Fitting an antibody to a charged protein surface

A surface crowded with charges poses a problem for a binder: each charged group gives up water on binding and needs a partner in return, while nonpolar patches are scattered. The target here, a desulfoferrodoxin ferrous iron-binding domain-containing protein from Chromatiaceae, offered such a surface. All structures and outcomes described were computational predictions, and none came from an assay.

Target sequence: MLGALAAVTRVLPVAAQSVVMIGGPMAGSVFFTRDDPGLWASEIDRHLPEIKTEAAPGSTTSVSIRTPHPMDGFKHYILKHKLLDARFRLLSQKTFNPERDQPFSRHVLPAGYRGPVYAVSICNLHDTWIEGVMIEGDGLSPAR

Starting antibody Fv: VH: QVQLLESGAELARPGASVKLSCKASGYTFTKDYMQWVRQRPGQGLEWIGAIQPGSGYTRYSQKFKGKATLTADTSSSTASMQLSSLASEDSAVYYCAREYFGVDYWGQGTSVTVSS VL: DIQMTQSPSSLSASLGGKVTITCKANQDIDDDLAWYQHKPGKGPRLLIYYADTLASGISSRFSGSGSGRDYSFSISNLEPEDAATYYCLQTYSKLNTFGGGTKLEIK

Co-folded model of the target and the binder:
Amino acid sequence: MLGALAAVTRVLPVAAQSVVMIGGPMAGSVFFTRDDPGLWASEIDRHLPEIKTEAAPGSTTSVSIRTPHPMDGFKHYILKHKLLDARFRLLSQKTFNPERDQPFSRHVLPAGYRGPVYAVSICNLHDTWIEGVMIEGDGLSPAR
Amino acid sequence: QVQLLESGAELARPGASVKLSCKASGYTFTKDYMQWVRQRPGQGLEWIGAIQPGSGYTRYSQKFKGKATLTADTSSSTASMQLSSLASEDSAVYYCAREYFGVDYWGQGTSVTVSS
Amino acid sequence: DIQMTQSPSSLSASLGGKVTITCKANQDIDDDLAWYQHKPGKGPRLLIYYADTLASGISSRFSGSGSGRDYSFSISNLEPEDAATYYCLQTYSKLNTFGGGTKLEIK
């Protein structure tokens, strides 16, 4: 599985973040993505995490994750967000109490971090969803 | 460009109900929460509640449970708040606001006046 | 529920000066705090979110700081248009809460 999940940067129109494609044999069955929603094709809009990156103090980058999903008690909810680095190691996570919490989290990257990050959003009924974005030093995409 | 167009001023009698509307454009109406906030004369801002239009999921401040009912019509991109059993203390300016990564765009407000 | 204590309730300051306003939560809110400017006849305007992040199009004369329960908001090089009421808002929980507001007068 190691090399099969290699990140691929796709160039997007102006004003969009650089999306990182996530594939491999587990996509669409073990975890779910925009391109491989598997049996959950009708559930993308409420389960695919959305990512916003912003400059933060100390030359760091903050990564905010939201899942546009109701949080109405423990029957159907977002359990957790995770932020993973380029090697799929855990950088930060937030576990939600659906009676109290909104499915939003903010994470601060190590200073000078560049490369892909992956947001993981876990629903108790609709499995694990992953979206990726590229963290770039000057905000520009590589040459095409 | 996000725009929130609130309905016009309301004059109501005690005990009546009014329905305020907020027509949204410039973003994905179904995903983002629509917040509702009021300001009584001489008072600060009070959070009333929020609705996620696509799911119909609502949250209410304890103070406004039973007073406010939030709905949304996704075909017209319009969020609505019904205020029931109006009393003089419900006279206020009522705002709608969009939450994306923060509550970042606000309507201009709708004035509600409750008078005998 | 989360209570926000904002202080002071009002203040006056001179053009070109600096002011600081505080909000204290009754529990840790993990930097999920925003600051708003509100002028009569207009909707509130977002200035700062996540405690310290400047909203798009907002002057760097505005700044925010703090963590845990204690948050501060400052305006430097005061201008006449800064006369307004300022509010903090916590969005940590499902039940959002405003601070009581601070009315700023420019003399």

The prefixes H: and L: mark the antibody's heavy and light chains, and unprefixed residue numbers belong to the target. Numbering runs sequentially along each chain, following no antibody scheme.

The first mutant combined H:Tyr57 to Leu, H:Arg59 to Phe and H:Phe101 to Tyr. H:Tyr57 had rested on Pro70 and Asp72 and bonded to the Met71 backbone, while H:Arg59 had hydrogen-bonded to Gln102. H:Phe101, in the third heavy-chain loop, had lain across Glu50, Ile51, Lys52, Ser64, Ile65 and Arg66. These mutations were expected to lower affinity greatly. No reliable binding arrangement emerged, and the blame could not be divided among them.

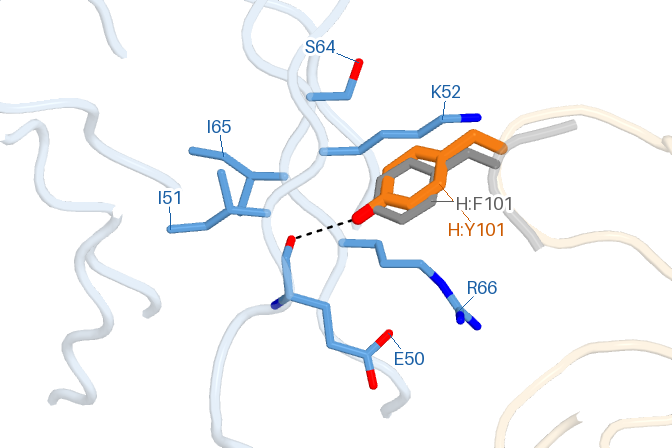
H:Phe101 to Tyr beside Glu50 to Lys52 and Ser64 to Arg66, with the old side chain gray, the new one orange and target residues blue. In every panel, a dashed line is a polar contact in that particular model; a bond that most other predictions lack is treated as absent in the text.

Another mutant carried H:Ser55 to Asp, H:Tyr100 to His and L:Leu95 to Pro. The serine had grazed Arg46 and Pro70, the tyrosine had met Arg66 through packing and a backbone hydrogen bond, and the leucine had no steady contact. Against the starting design, it was a much weaker predicted binder. The aspartate packed on Arg46 and Pro70 and the histidine bonded to Arg66, but hydrogen bonds to Pro68, Met71 and Gln102 vanished elsewhere, perhaps outweighing these gains.

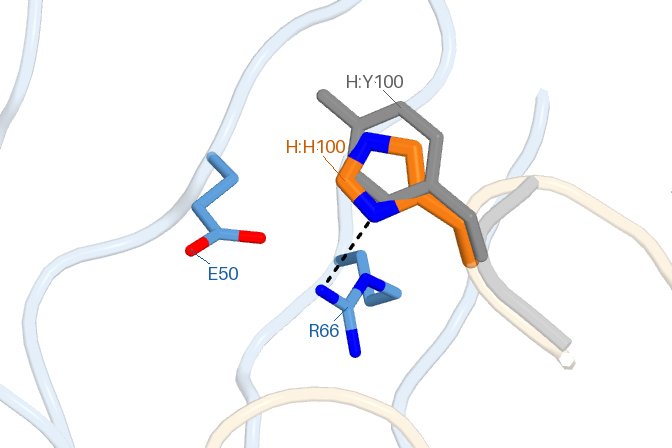
H:Tyr100 to His, with Glu50 and Arg66.

H:Asp32 to Tyr replaced a residue that formed a salt bridge with Arg66. Modelled affinity fell steeply. The complex could not be placed with confidence, suggesting that the arginine needed its counter-charge or that the ring was too bulky.

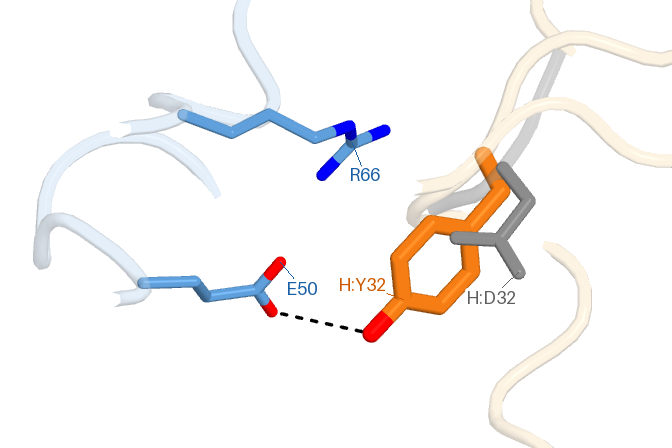
H:Asp32 to Tyr, with Glu50 and Arg66.

H:Gly54 to Ala, H:Tyr100 to Ser and L:Tyr50 to His came together. The glycine backbone had bonded to Arg46, and the tyrosines had packed on Arg66 and Arg106, respectively. Introducing them was predicted to lower binding sharply. The histidine touched Phe104 and bonded to Arg106, but the alanine lost contact and the serine kept only the backbone bond to Arg66. Either loss might have contributed.

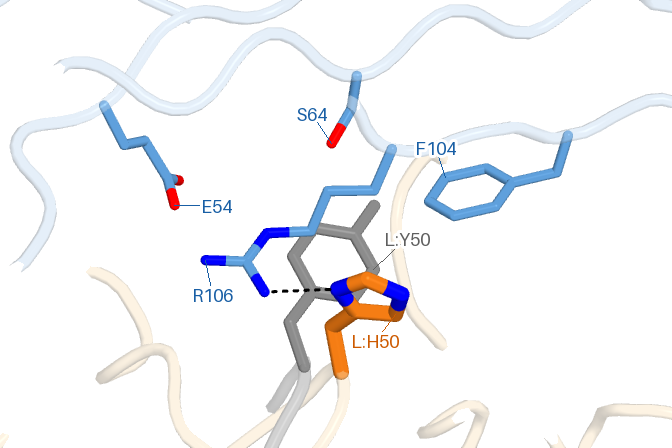
L:Tyr50 to His, with Glu54, Ser64, Phe104 and Arg106.

L:Thr91 to Gly altered a residue whose backbone bonded to Gln102. In the model, it seemed not to matter for binding. The glycine made no steady contact, so that bond was probably dispensable.

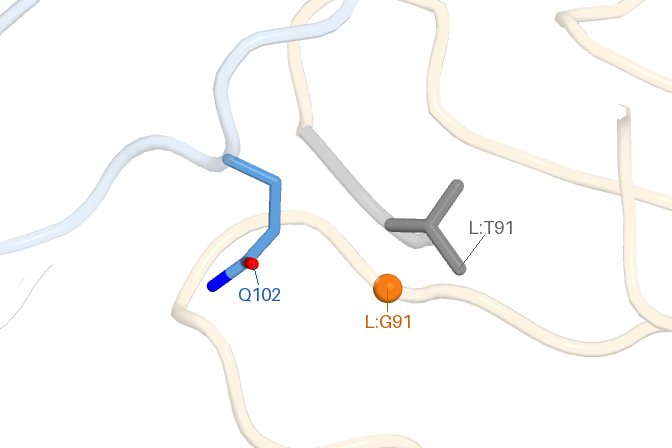
L:Thr91 to Gly, with Gln102.

H:Phe101 to Gln changed only the residue spanning the Glu50 and Arg66 strands. It was expected to lower affinity severely. No credible complex formed, probably because a flexible amide could not replace a flat, nonpolar ring covering both strands.

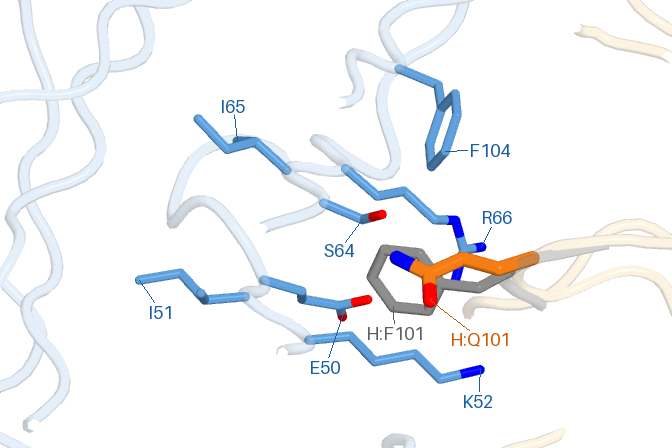
H:Phe101 to Gln, with Glu50 to Lys52, Ser64 to Arg66 and Phe104.

H:Phe101 to Trp changed the same ring, alongside H:Ser55 to Asp at the edge of Arg46 and L:Leu95 to Pro away from the target. This mutant was a far weaker computed binder than the starting design. The tryptophan kept the ring's contacts and added Phe104, and the aspartate paired with Arg46. However, L:Lys94 lost its bonds to the Met71 and Pro98 backbones. The larger ring or the neighbouring proline may have disturbed the fit.

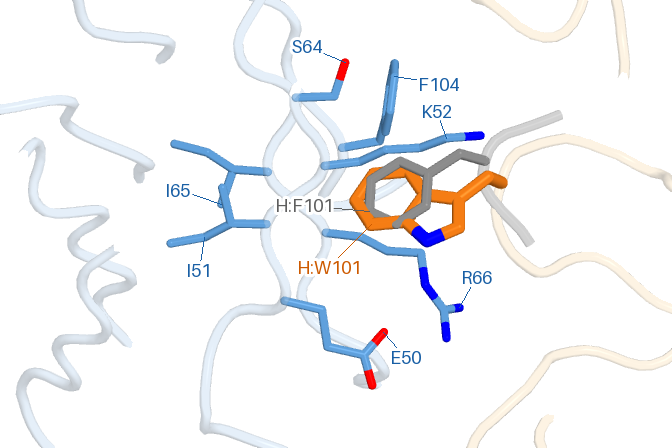
H:Phe101 to Trp, with Glu50 to Lys52, Ser64 to Arg66 and Phe104.

H:Gly102 to His added a side chain where there had been no steady contact. Predicted affinity climbed, and this became the best design so far. The histidine hydrogen-bonded to Lys52 and H:Tyr33 bonded to the His69 backbone, although L:Asp52 lost its salt bridge to Arg106. The imidazole apparently used vacant space within reach of polar partners.

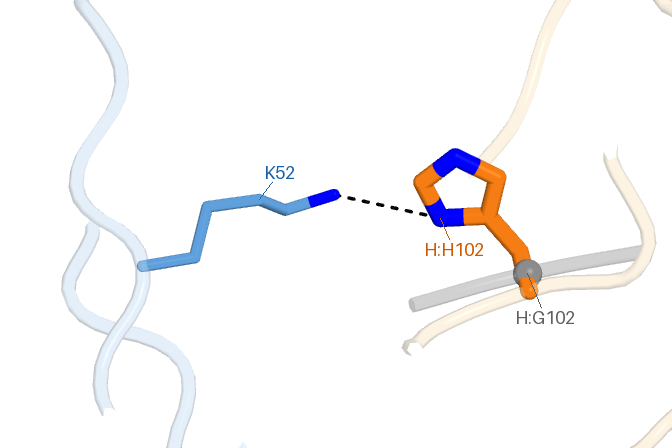
H:Gly102 to His, with Lys52.

Onto that design went H:Ser55 to Asp, L:Thr53 to Arg and L:Ala55 to Glu. The serine had packed on Pro70, the threonine had brushed Glu54 and Arg106, and the alanine had no steady partner. Introducing the three was predicted to raise binding, and all were carried forward. The arginine formed a salt bridge with Glu54, the aspartate packed on Arg46 and Pro70, and the glutamate made no steady contact. L:Asp32 also paired with Arg106. Better charge matching was a plausible cause, though no mutation was tested alone.

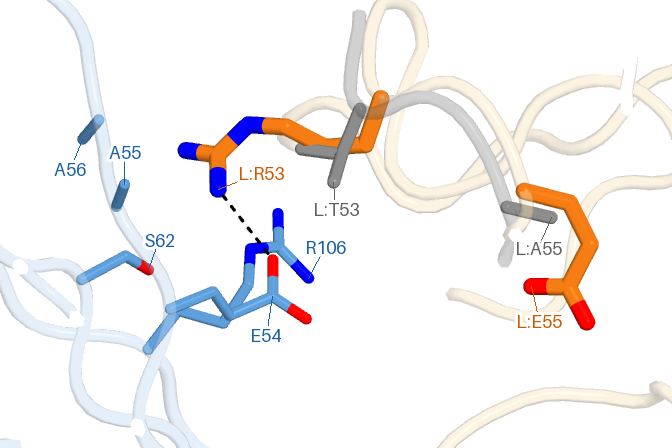
L:Thr53 to Arg and L:Ala55 to Glu, with the target's Glu54, Ala55, Ala56, Ser62 and Arg106.

L:Thr91 to Ala changed a residue that now only skimmed Gln102. It appeared to make no difference to modelled binding and was not kept. Alanine skimmed Gln102 too, and the salt bridge from L:Asp32 to Arg106 lapsed without evident cost.

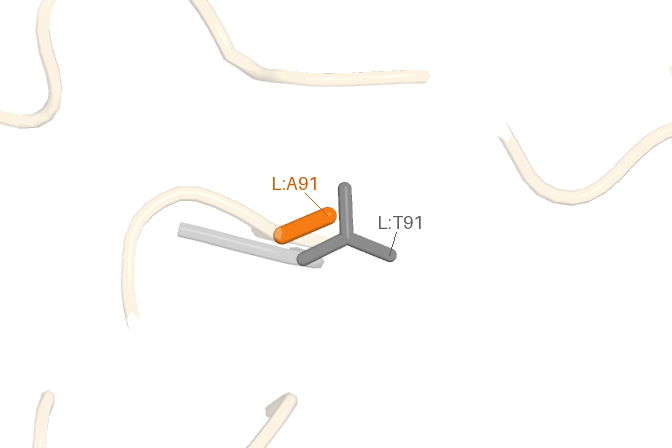
L:Thr91 to Ala, with no target residue near enough to draw.

Two reversions, H:Asp55 to Ser and L:Glu55 to Ala, were joined with L:Leu95 to Pro. Only the aspartate had steady contacts, with Arg46 and Pro70. The combination was expected to lower affinity. The serine kept only Pro70, and L:Lys94 again lost its bonds to Met71 and Pro98. Every mutant containing this proline had loosened that lysine's hold, hinting at a distorted loop, although removing the acids might also have hurt.

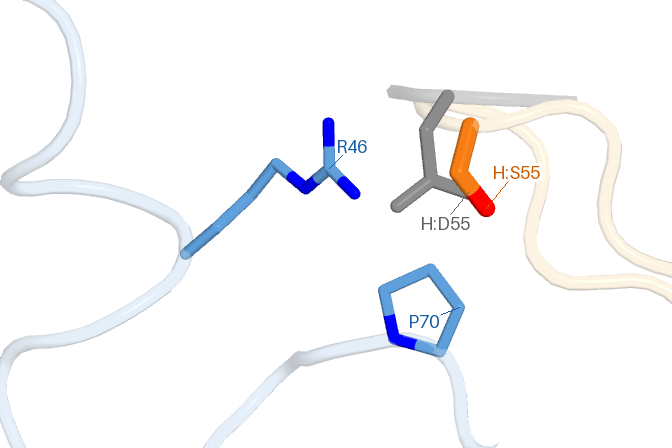
H:Asp55 to Ser, with Arg46 and Pro70.

H:Arg59 to Met, H:Tyr100 to Ser and L:Tyr50 to Asn replaced a hydrogen-bond donor to Gln102 and the rings packed on Arg66 and Arg106. Beside the best design so far, this mutant was a weaker predicted binder. The methionine merely packed on Gln102, the serine kept only its backbone bond, and the asparagine bonded to and packed on Arg106. H:Glu99 also released Gln102, so poorer hydrogen bonding there was one possible cause.

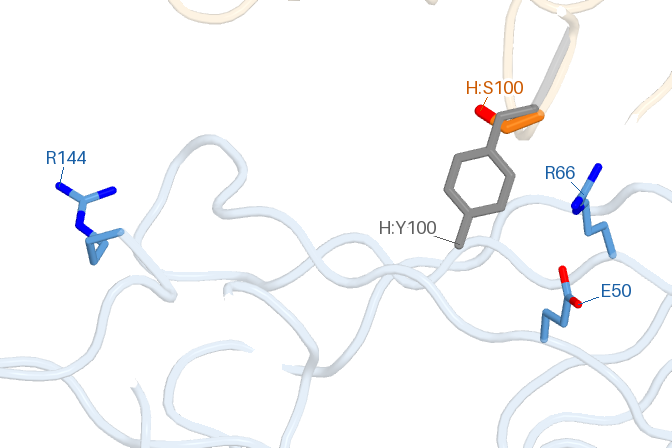
H:Tyr100 to Ser, with Glu50, Arg66 and Arg144.

H:Phe29 to Asp, H:Tyr100 to His and H:Asp104 to Trp followed. Of the old residues, only the tyrosine had engaged the target, at Arg66. Computed affinity rose, and all three were retained. The antibody shifted on the target: the new aspartate paired with Arg66 despite lying near the like-charged Glu50, the histidine packed on Val11, and the tryptophan had no steady contact. H:Phe101 gained Phe104, and H:His102 bonded to Gln102. Since the same histidine had appeared in a much weaker mutant, its value probably depended on its companions and the new orientation.

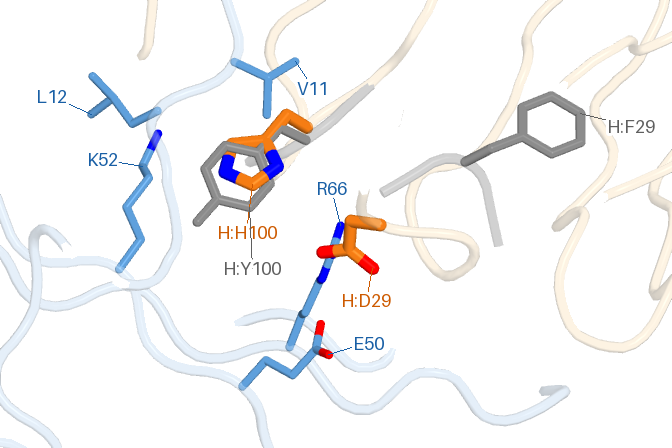
H:Tyr100 to His and H:Phe29 to Asp, with Val11, Leu12, Glu50, Lys52 and Arg66, the old binder overlaid on the new pose.

H:Tyr105 to Trp enlarged a ring that packed on Thr9 and Arg10. This was predicted to leave binding essentially intact, and the tyrosine stayed. The tryptophan made no steady contact, implying that this packing contributed little.

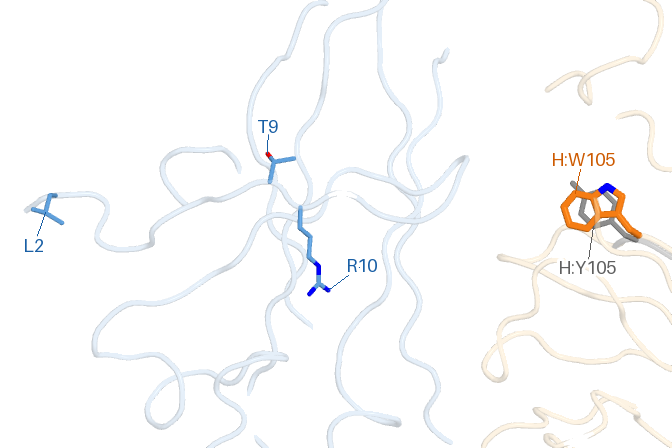
H:Tyr105 to Trp, with Leu2, Thr9 and Arg10.

The best design overall carried H:Phe29 to Asp, H:Ser55 to Asp, H:Tyr100 to His, H:Gly102 to His, H:Asp104 to Trp, L:Thr53 to Arg and L:Ala55 to Glu. It was predicted to bind far better than the starting design, through a confidently modelled interface.

Final sequence: VH: QVQLLESGAELARPGASVKLSCKASGYTDTKDYMQWVRQRPGQGLEWIGAIQPGDGYTRYSQKFKGKATLTADTSSSTASMQLSSLASEDSAVYYCAREHFHVWYWGQGTSVTVSS VL: DIQMTQSPSSLSASLGGKVTITCKANQDIDDDLAWYQHKPGKGPRLLIYYADRLESGISSRFSGSGSGRDYSFSISNLEPEDAATYYCLQTYSKLNTFGGGTKLEIK

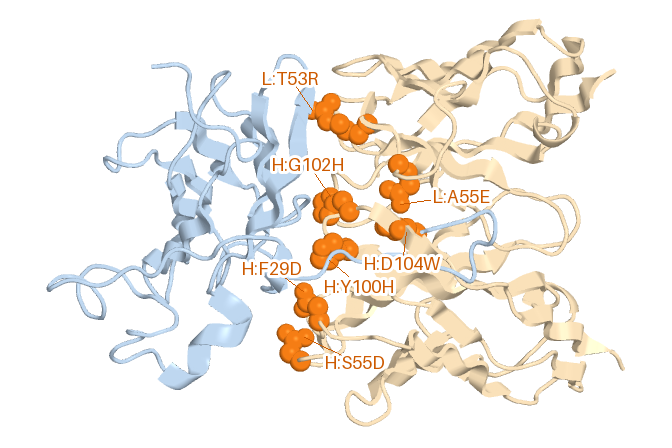
The whole final complex, with the target pale blue, the binder pale orange and side chains that differ from the start as orange spheres.

The predictions favored a phenylalanine at H:101 across the Glu50 and Arg66 strands, an acid at H:32 facing Arg66, and a histidine at H:102 within reach of polar partners. Single mutations supported each of these. Less certainly, they favored further acids at H:29, H:55 and L:55, which ended up paired with Arg66, Arg46 and Arg10. Arginine at L:53, histidine at H:100 and tryptophan at H:104 were likewise supported only in combination.

The favored design also kept tyrosines at H:57 and L:50, a donor to Gln102 at H:59, and L:Lys94 bonded to the target's backbone. L:91 tolerated smaller residues, and H:105 a larger ring. The predictions argued against trading the central ring for a polar side chain or the acid at H:32 for a bulky neutral one and, more tentatively, against proline at L:95 or serine at H:100.